User: The target is a VOC domain-containing protein: MRAGAVMRESLCGGPPRSARPAPPSEAVPPGACPIPSRPPRRGGPTVDRMSARFDAIGMVVSDMAASVAFYRRLGFAFPEGAETQGHVEAGLPGGLRFMMDTEEVVRSFHTEWRPPAGEGRTSLALRCDSPADVDALFGEMTAAGSRFELKPFDAVWGQRYAVLLDPDGNGVDLFAPLPAAE
The starting design is a 73-residue minibinder: NNEDRSMDDVQELLDEIADHFEREGHPAGLAAFRREAADPAFRQAVLDNLREPGELGRELIYKNLIAKYGEVR

The two are predicted to dock like this:
Amino acid sequence: MRAGAVMRESLCGGPPRSARPAPPSEAVPPGACPIPSRPPRRGGPTVDRMSARFDAIGMVVSDMAASVAFYRRLGFAFPEGAETQGHVEAGLPGGLRFMMDTEEVVRSFHTEWRPPAGEGRTSLALRCDSPADVDALFGEMTAAGSRFELKPFDAVWGQRYAVLLDPDGNGVDLFAPLPAAE
Amino acid sequence: NNEDRSMDDVQELLDEIADHFEREGHPAGLAAFRREAADPAFRQAVLDNLREPGELGRELIYKNLIAKYGEVR
């Protein structure tokens, strides 16, 4: 399969932002491993001068039941009945939220909303506890029918790294640090 | 096609990364990157990674090595 030709940056059909004013997390470039992932406001006794705080990230989904099932397998906690809702949220560490809206909900206040054309410009990255866990989770996800862009491999930047595709073709990176070479 | 990657492609990518750190004025990152980039085993691993599916491999290598050596102090 020529996964790379079709699945280049197209792994990341990033969620439209029209329904969610929350700024995207661009701390790590799309397709890049987010290492180290640090709290943006923690670097010793730095100022608490930000007038806005990162609160949530959102995406628009074409099939809520499929997306809920996919993200639940990755460990996101959604309420019971989320599969049939127009808007759902999963809590994240630090009080942050991962939000999904159906296309119907978005169009209810952005009547001209359309899915983005071409490759997405954002992706999610999930840290696993170990390289073996990257492989195990990737295997669980693909056995459940998830598509992928990259099977797990040892990346030159020091990670066990894989790229899944969510039901809308957004890239979801799985990674873990490799042991340091001696 | 990724199967056509060669050491010339490796060198081109490594040069782009070094140029980035030079333009950003990041001498510690540049020095650390150049030490690793001189390792033949690392260069072979870059080639192997460039042969992963699609153009995603090249872009991922670029972005992740920039991030890795951008954090060097």
Where do they meet?

Advisor: The site spans the target's strand residues Phe153, Asp154, Ala155, Gly158, Gln159, Tyr161, Val163 and Asp173, and loop residues Glu149, Leu150, Val156 and Trp157. The binder faces it with helices 3 and 4. Every structure and binding change here is computed, with nothing measured at the bench.

User: Is a mutant with P53H and N64F likely to gain or lose affinity?

Advisor: It is predicted to lose affinity. In the starting design, binder Pro53 grazes target Leu150, and binder Asn64 rests against target Trp157. The mutant has no reliable pose, so contacts cannot show which replacement is responsible.

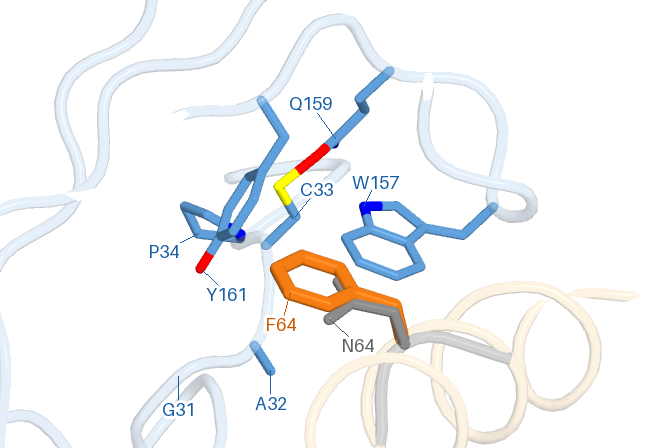
N64F overlaid on the parent's pose near target Trp157, Gln159 and Tyr161, with the old side chain gray, the new one orange and target residues blue. Throughout, dashed lines are the polar contacts of just the one model drawn; the text counts only contacts that most of the models share.

User: Are E36Q and F42W an improvement or a regression?

Advisor: A predicted improvement, so this mutant becomes the parent. Position 36, in helix 2, makes no lasting contact either way. In helix 3, Phe42 only brushes target Val156, whereas Trp42 packs against it and hydrogen-bonds to its backbone. The indole NH, which phenylalanine lacks, plausibly helps, though the pose shifts and neither replacement is tested alone.

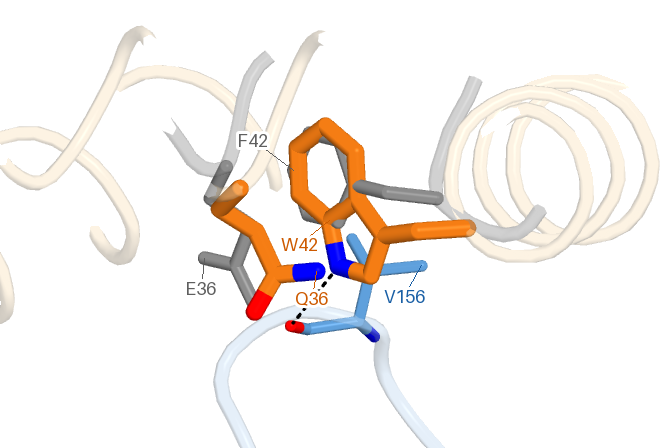
F42W and E36Q, with target Val156.

User: Would you expect L65Q to help the binder engage?

Advisor: No, it should hinder engagement severely. Leu65, in helix 4, lies against target Val156 and Trp157, and glutamine leaves no dependable pose. A polar amide probably suits this greasy patch poorly.

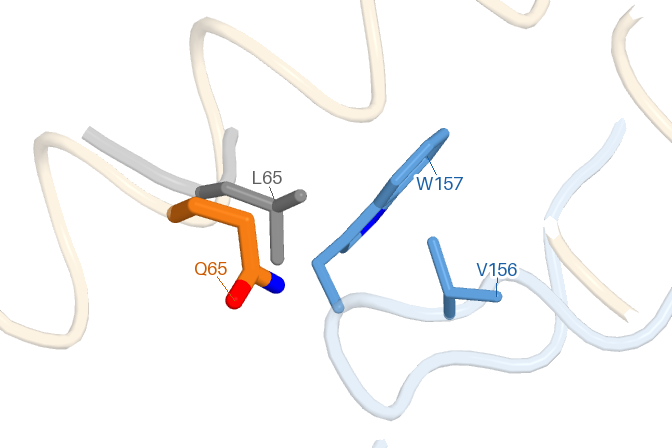
L65Q overlaid on the parent's pose, with target Val156 and Trp157.

User: What do V46E and N49S do to affinity?

Advisor: A large loss is predicted. In the parent's helix 3, Val46 contacts target Val156, while Asn49 touches Phe153 and Val156 and hydrogen-bonds to the backbone of Asp154 and Val156. The mutant has no credible pose. A charge beside Val156 could be costly, as could serine's shorter reach.

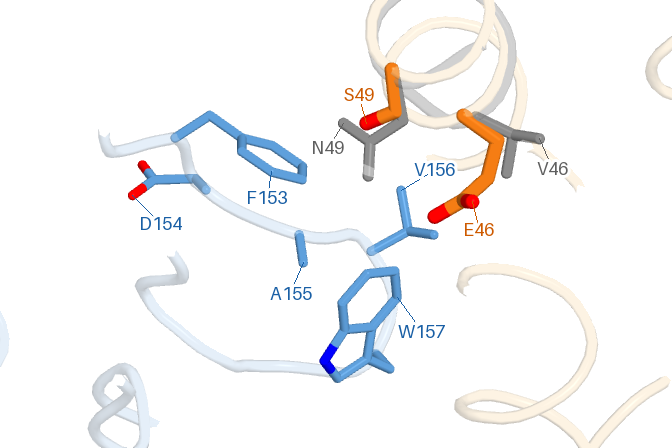
V46E and N49S overlaid on the parent's pose, with target Phe153, Asp154 and Val156.

User: How do L60Q and I61V compare with the parent?

Advisor: They are a major regression in the predictions. Binder Leu60 leans on target Trp157, and Ile61 lightly touches Val156 and Trp157. No trustworthy pose remains. Both replacements reduce hydrophobic surface, which may explain the loss.

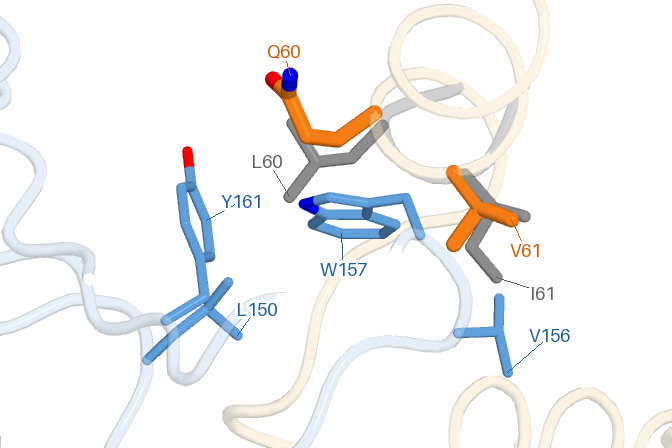
L60Q and I61V overlaid on the parent's pose, with target Val156, Trp157 and Tyr161.

User: Should N64D help engagement?

Advisor: No, it is expected to hinder it badly. Binder Asn64 sits against target Trp157, and with aspartate the model finds no convincing pose. The two side chains are nearly the same size, so the likely problem is a negative charge beside the ring.

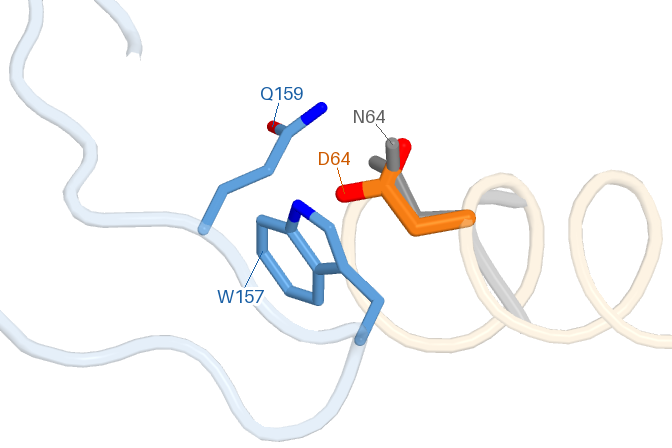
N64D overlaid on the parent's pose, with target Trp157 and Gln159.

User: Does N49Q gain or lose affinity?

Advisor: It is predicted to gain, and becomes the parent. Gln49 keeps asparagine's contacts with target Phe153 and Val156 and its hydrogen bonds to the Asp154 and Val156 backbone, and adds packing on Ala155. The extra methylene seems to fill space while preserving the amide's role.

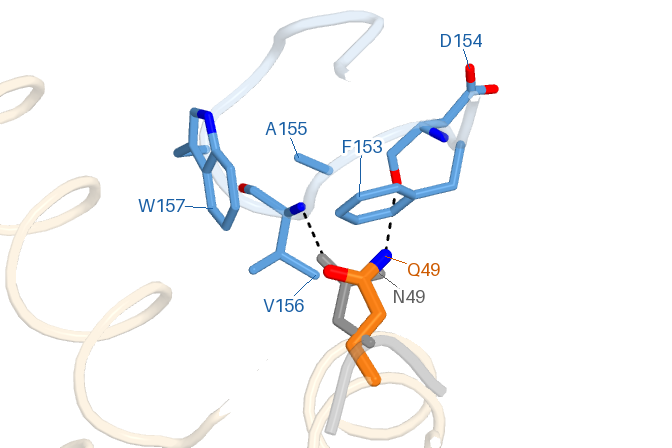
N49Q, with target Phe153, Asp154, Ala155 and Val156.

User: Are E55D and N64Q better or worse for binding?

Advisor: Worse, by prediction. In helix 4, Glu55 touches target Glu149 and Leu150. The shorter Asp55 loses Leu150 while keeping a like charge near Glu149. Gln64 still meets Trp157, but binder Ile61 loses contact with that ring. Either loss could matter.

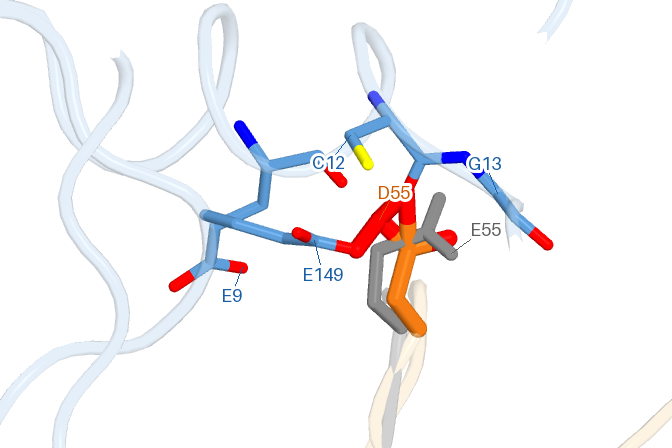
E55D, with the parent overlaid on the new pose near target Glu149.

User: Would Y69F help the binder engage?

Advisor: No, predicted engagement seems unaffected, and the parent stays. Neither ring at this helix 4 position makes steady target contact, so the hydroxyl appears dispensable.

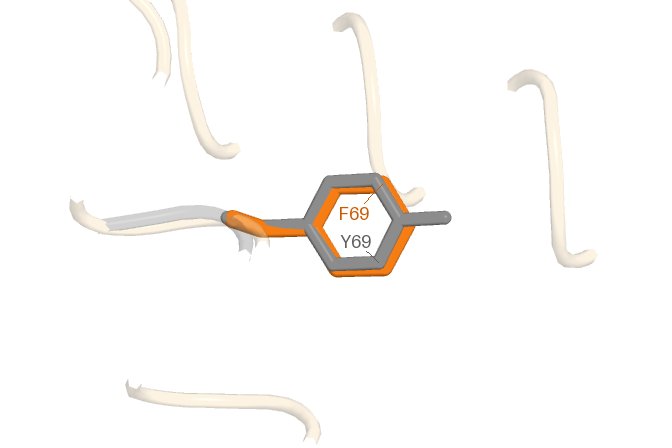
Y69F, with the parent overlaid on the new pose and no target residue close enough to draw.

User: Which way does affinity go with E55Y and I61L?

Advisor: It is likely to fall. Tyr55 removes the like charge near target Glu149 and still touches Glu149 and Leu150, while Leu61 meets Trp157 as isoleucine does. These contacts do not explain the decline.

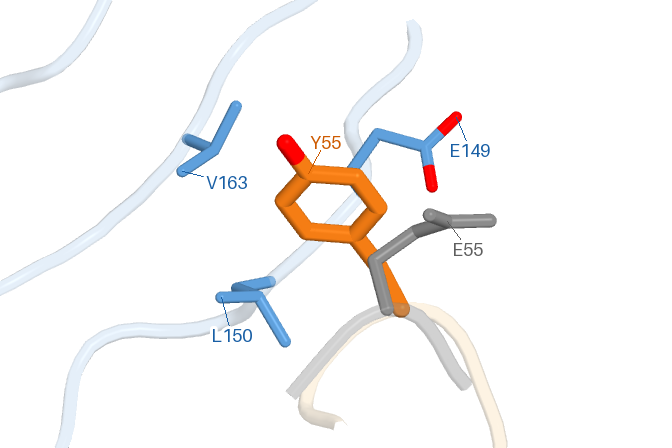
E55Y, with target Glu149, Leu150 and Val163.

User: Do E55L and L65A improve on the parent?

Advisor: They are predicted to be a steep regression. The parent's Glu55 contacts target Glu149 and Leu150, and its Leu65 contacts Trp157, but the mutant has no reliable pose. Given L65Q, losing Leu65 is the natural suspect, although E55L may contribute.

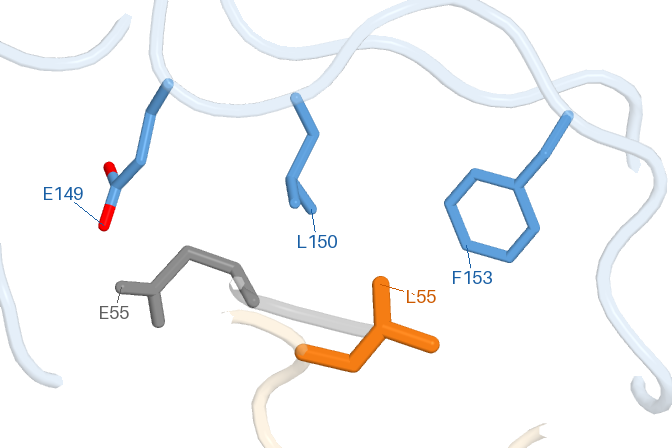
E55L, with target Glu149, Leu150 and Phe153.

User: Would you expect A28V and P53H to help?

Advisor: Yes, they should help, and this mutant becomes the parent. Position 28, in helix 2, has no steady target contact before or after. Pro53 has none in the outgoing parent, but His53 lays its ring against target Leu150 and Phe153. As the pose shifts, binder Leu56 trades Phe153 for Glu149, Ile61 gains Val156, and Lys68 hydrogen-bonds to the Trp157 backbone.

Histidine plausibly drives this, though A28V cannot be excluded. That casts suspicion on N64F in the earlier P53H mutant, but the parents differ.

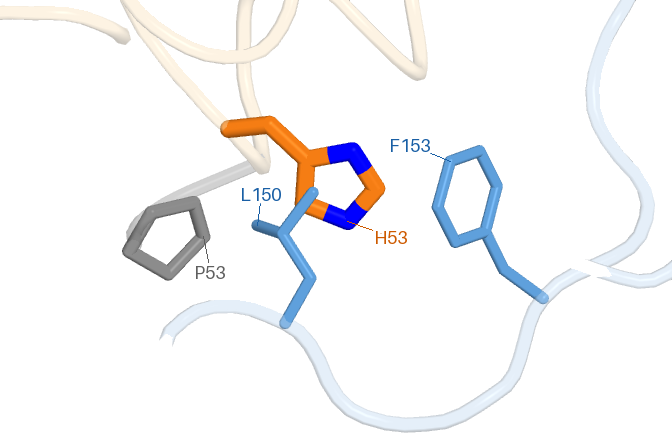
P53H, with the previous parent overlaid on the new pose near target Leu150 and Phe153.

User: Are L65D and K68Y likely to gain or lose affinity?

Advisor: They are predicted to lose a great deal. Binder Leu65 and Lys68 both flank target Trp157, with lysine also bonding to its backbone, and the mutant has no dependable pose. Aspartate puts charge into a hydrophobic contact, and tyrosine may not reproduce the lysine's bond.

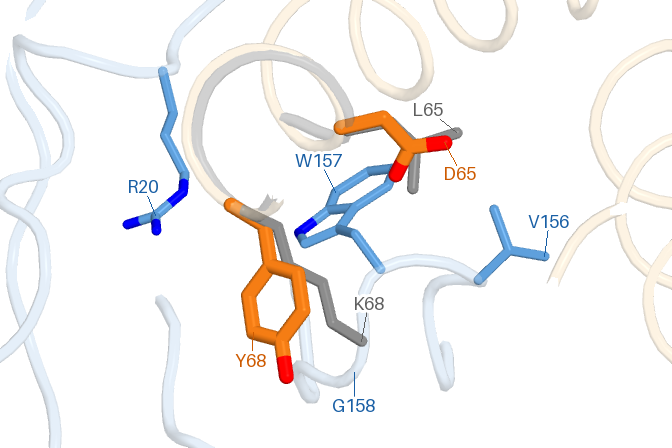
L65D and K68Y overlaid on the parent's pose, with target Val156, Trp157 and Gly158.

User: Are A67S and E71K an improvement or a regression?

Advisor: Neither; predicted binding is on par, so the parent stays. The pose shifts, but neither helix 4 position holds a target contact before or after.

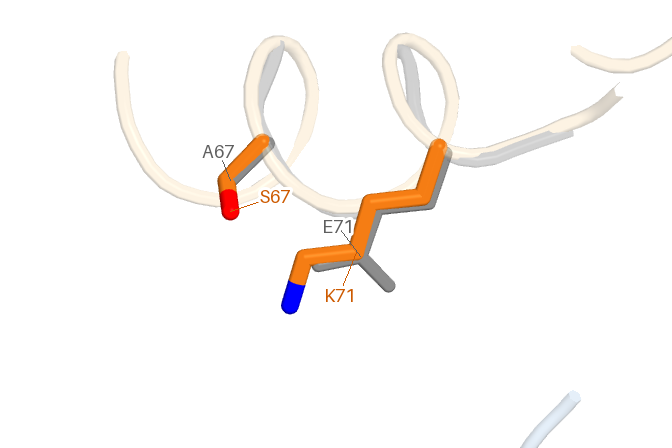
A67S and E71K, with the parent overlaid on the new pose and no target residue close enough to draw.

User: Should L60Q and K63R help engagement?

Advisor: No, they should hinder it greatly. The pose shifts, yet Gln60 keeps leucine's contacts with target Trp157 and Tyr161 and adds a hydrogen bond to Tyr161. Position 63 makes no steady contact as lysine or arginine. That bond probably cannot repay the cost of burying an amide among aromatic rings. This fits the other L60Q mutant, although neither isolates the replacement.

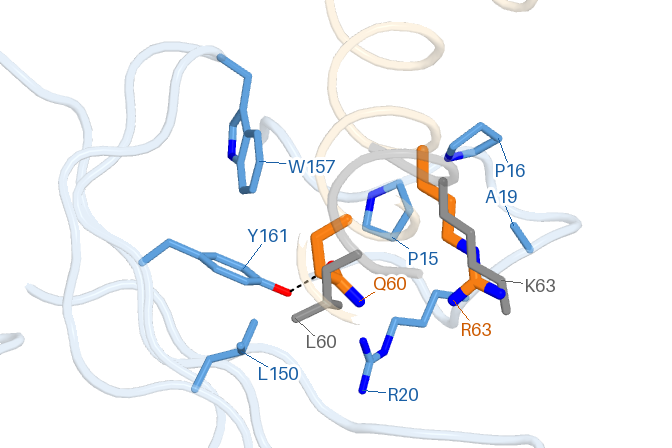
L60Q and K63R, with target Leu150, Trp157 and Tyr161.

User: Which design is best overall?

Advisor: The one carrying A28V, E36Q, F42W, N49Q and P53H. It has a confidently modelled interface and is predicted to bind far better than the start: NNEDRSMDDVQELLDEIADHFEREGHPVGLAAFRRQAADPAWRQAVLDQLREHGELGRELIYKNLIAKYGEVR

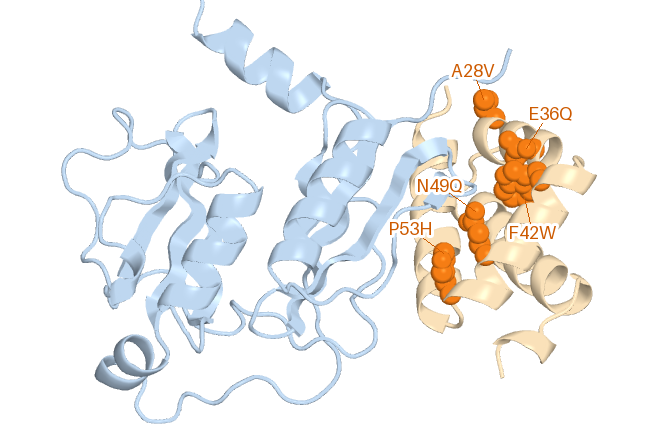
The final complex, with the target pale blue, the binder pale orange and side chains that differ from the start as orange spheres.

User: What does this target want from a binder?

Advisor: The predictions favor hydrophobic cover for target Val156 and Trp157, supplied by binder Val46, Leu60, Ile61 and Leu65. They also favor side chains that hydrogen-bond to the target's backbone while packing against it: Trp42 at Val156, Gln49 at Asp154 and Val156, and Lys68 at Trp157. Gln49 is the best-supported gain because it is tested alone. Binder His53 and Leu56 extend the interface over target Leu150, and position 64 does best with small, neutral asparagine.

The predictions most clearly disfavor glutamine at binder position 65 and aspartate at 64. Paired replacements also argue against polar residues at 46 and 60 and shorter ones at 49 and 65. No mutant replacing Glu55 does better, despite its like charge near target Glu149, while the replacements tried at 67, 69 and 71 make little difference.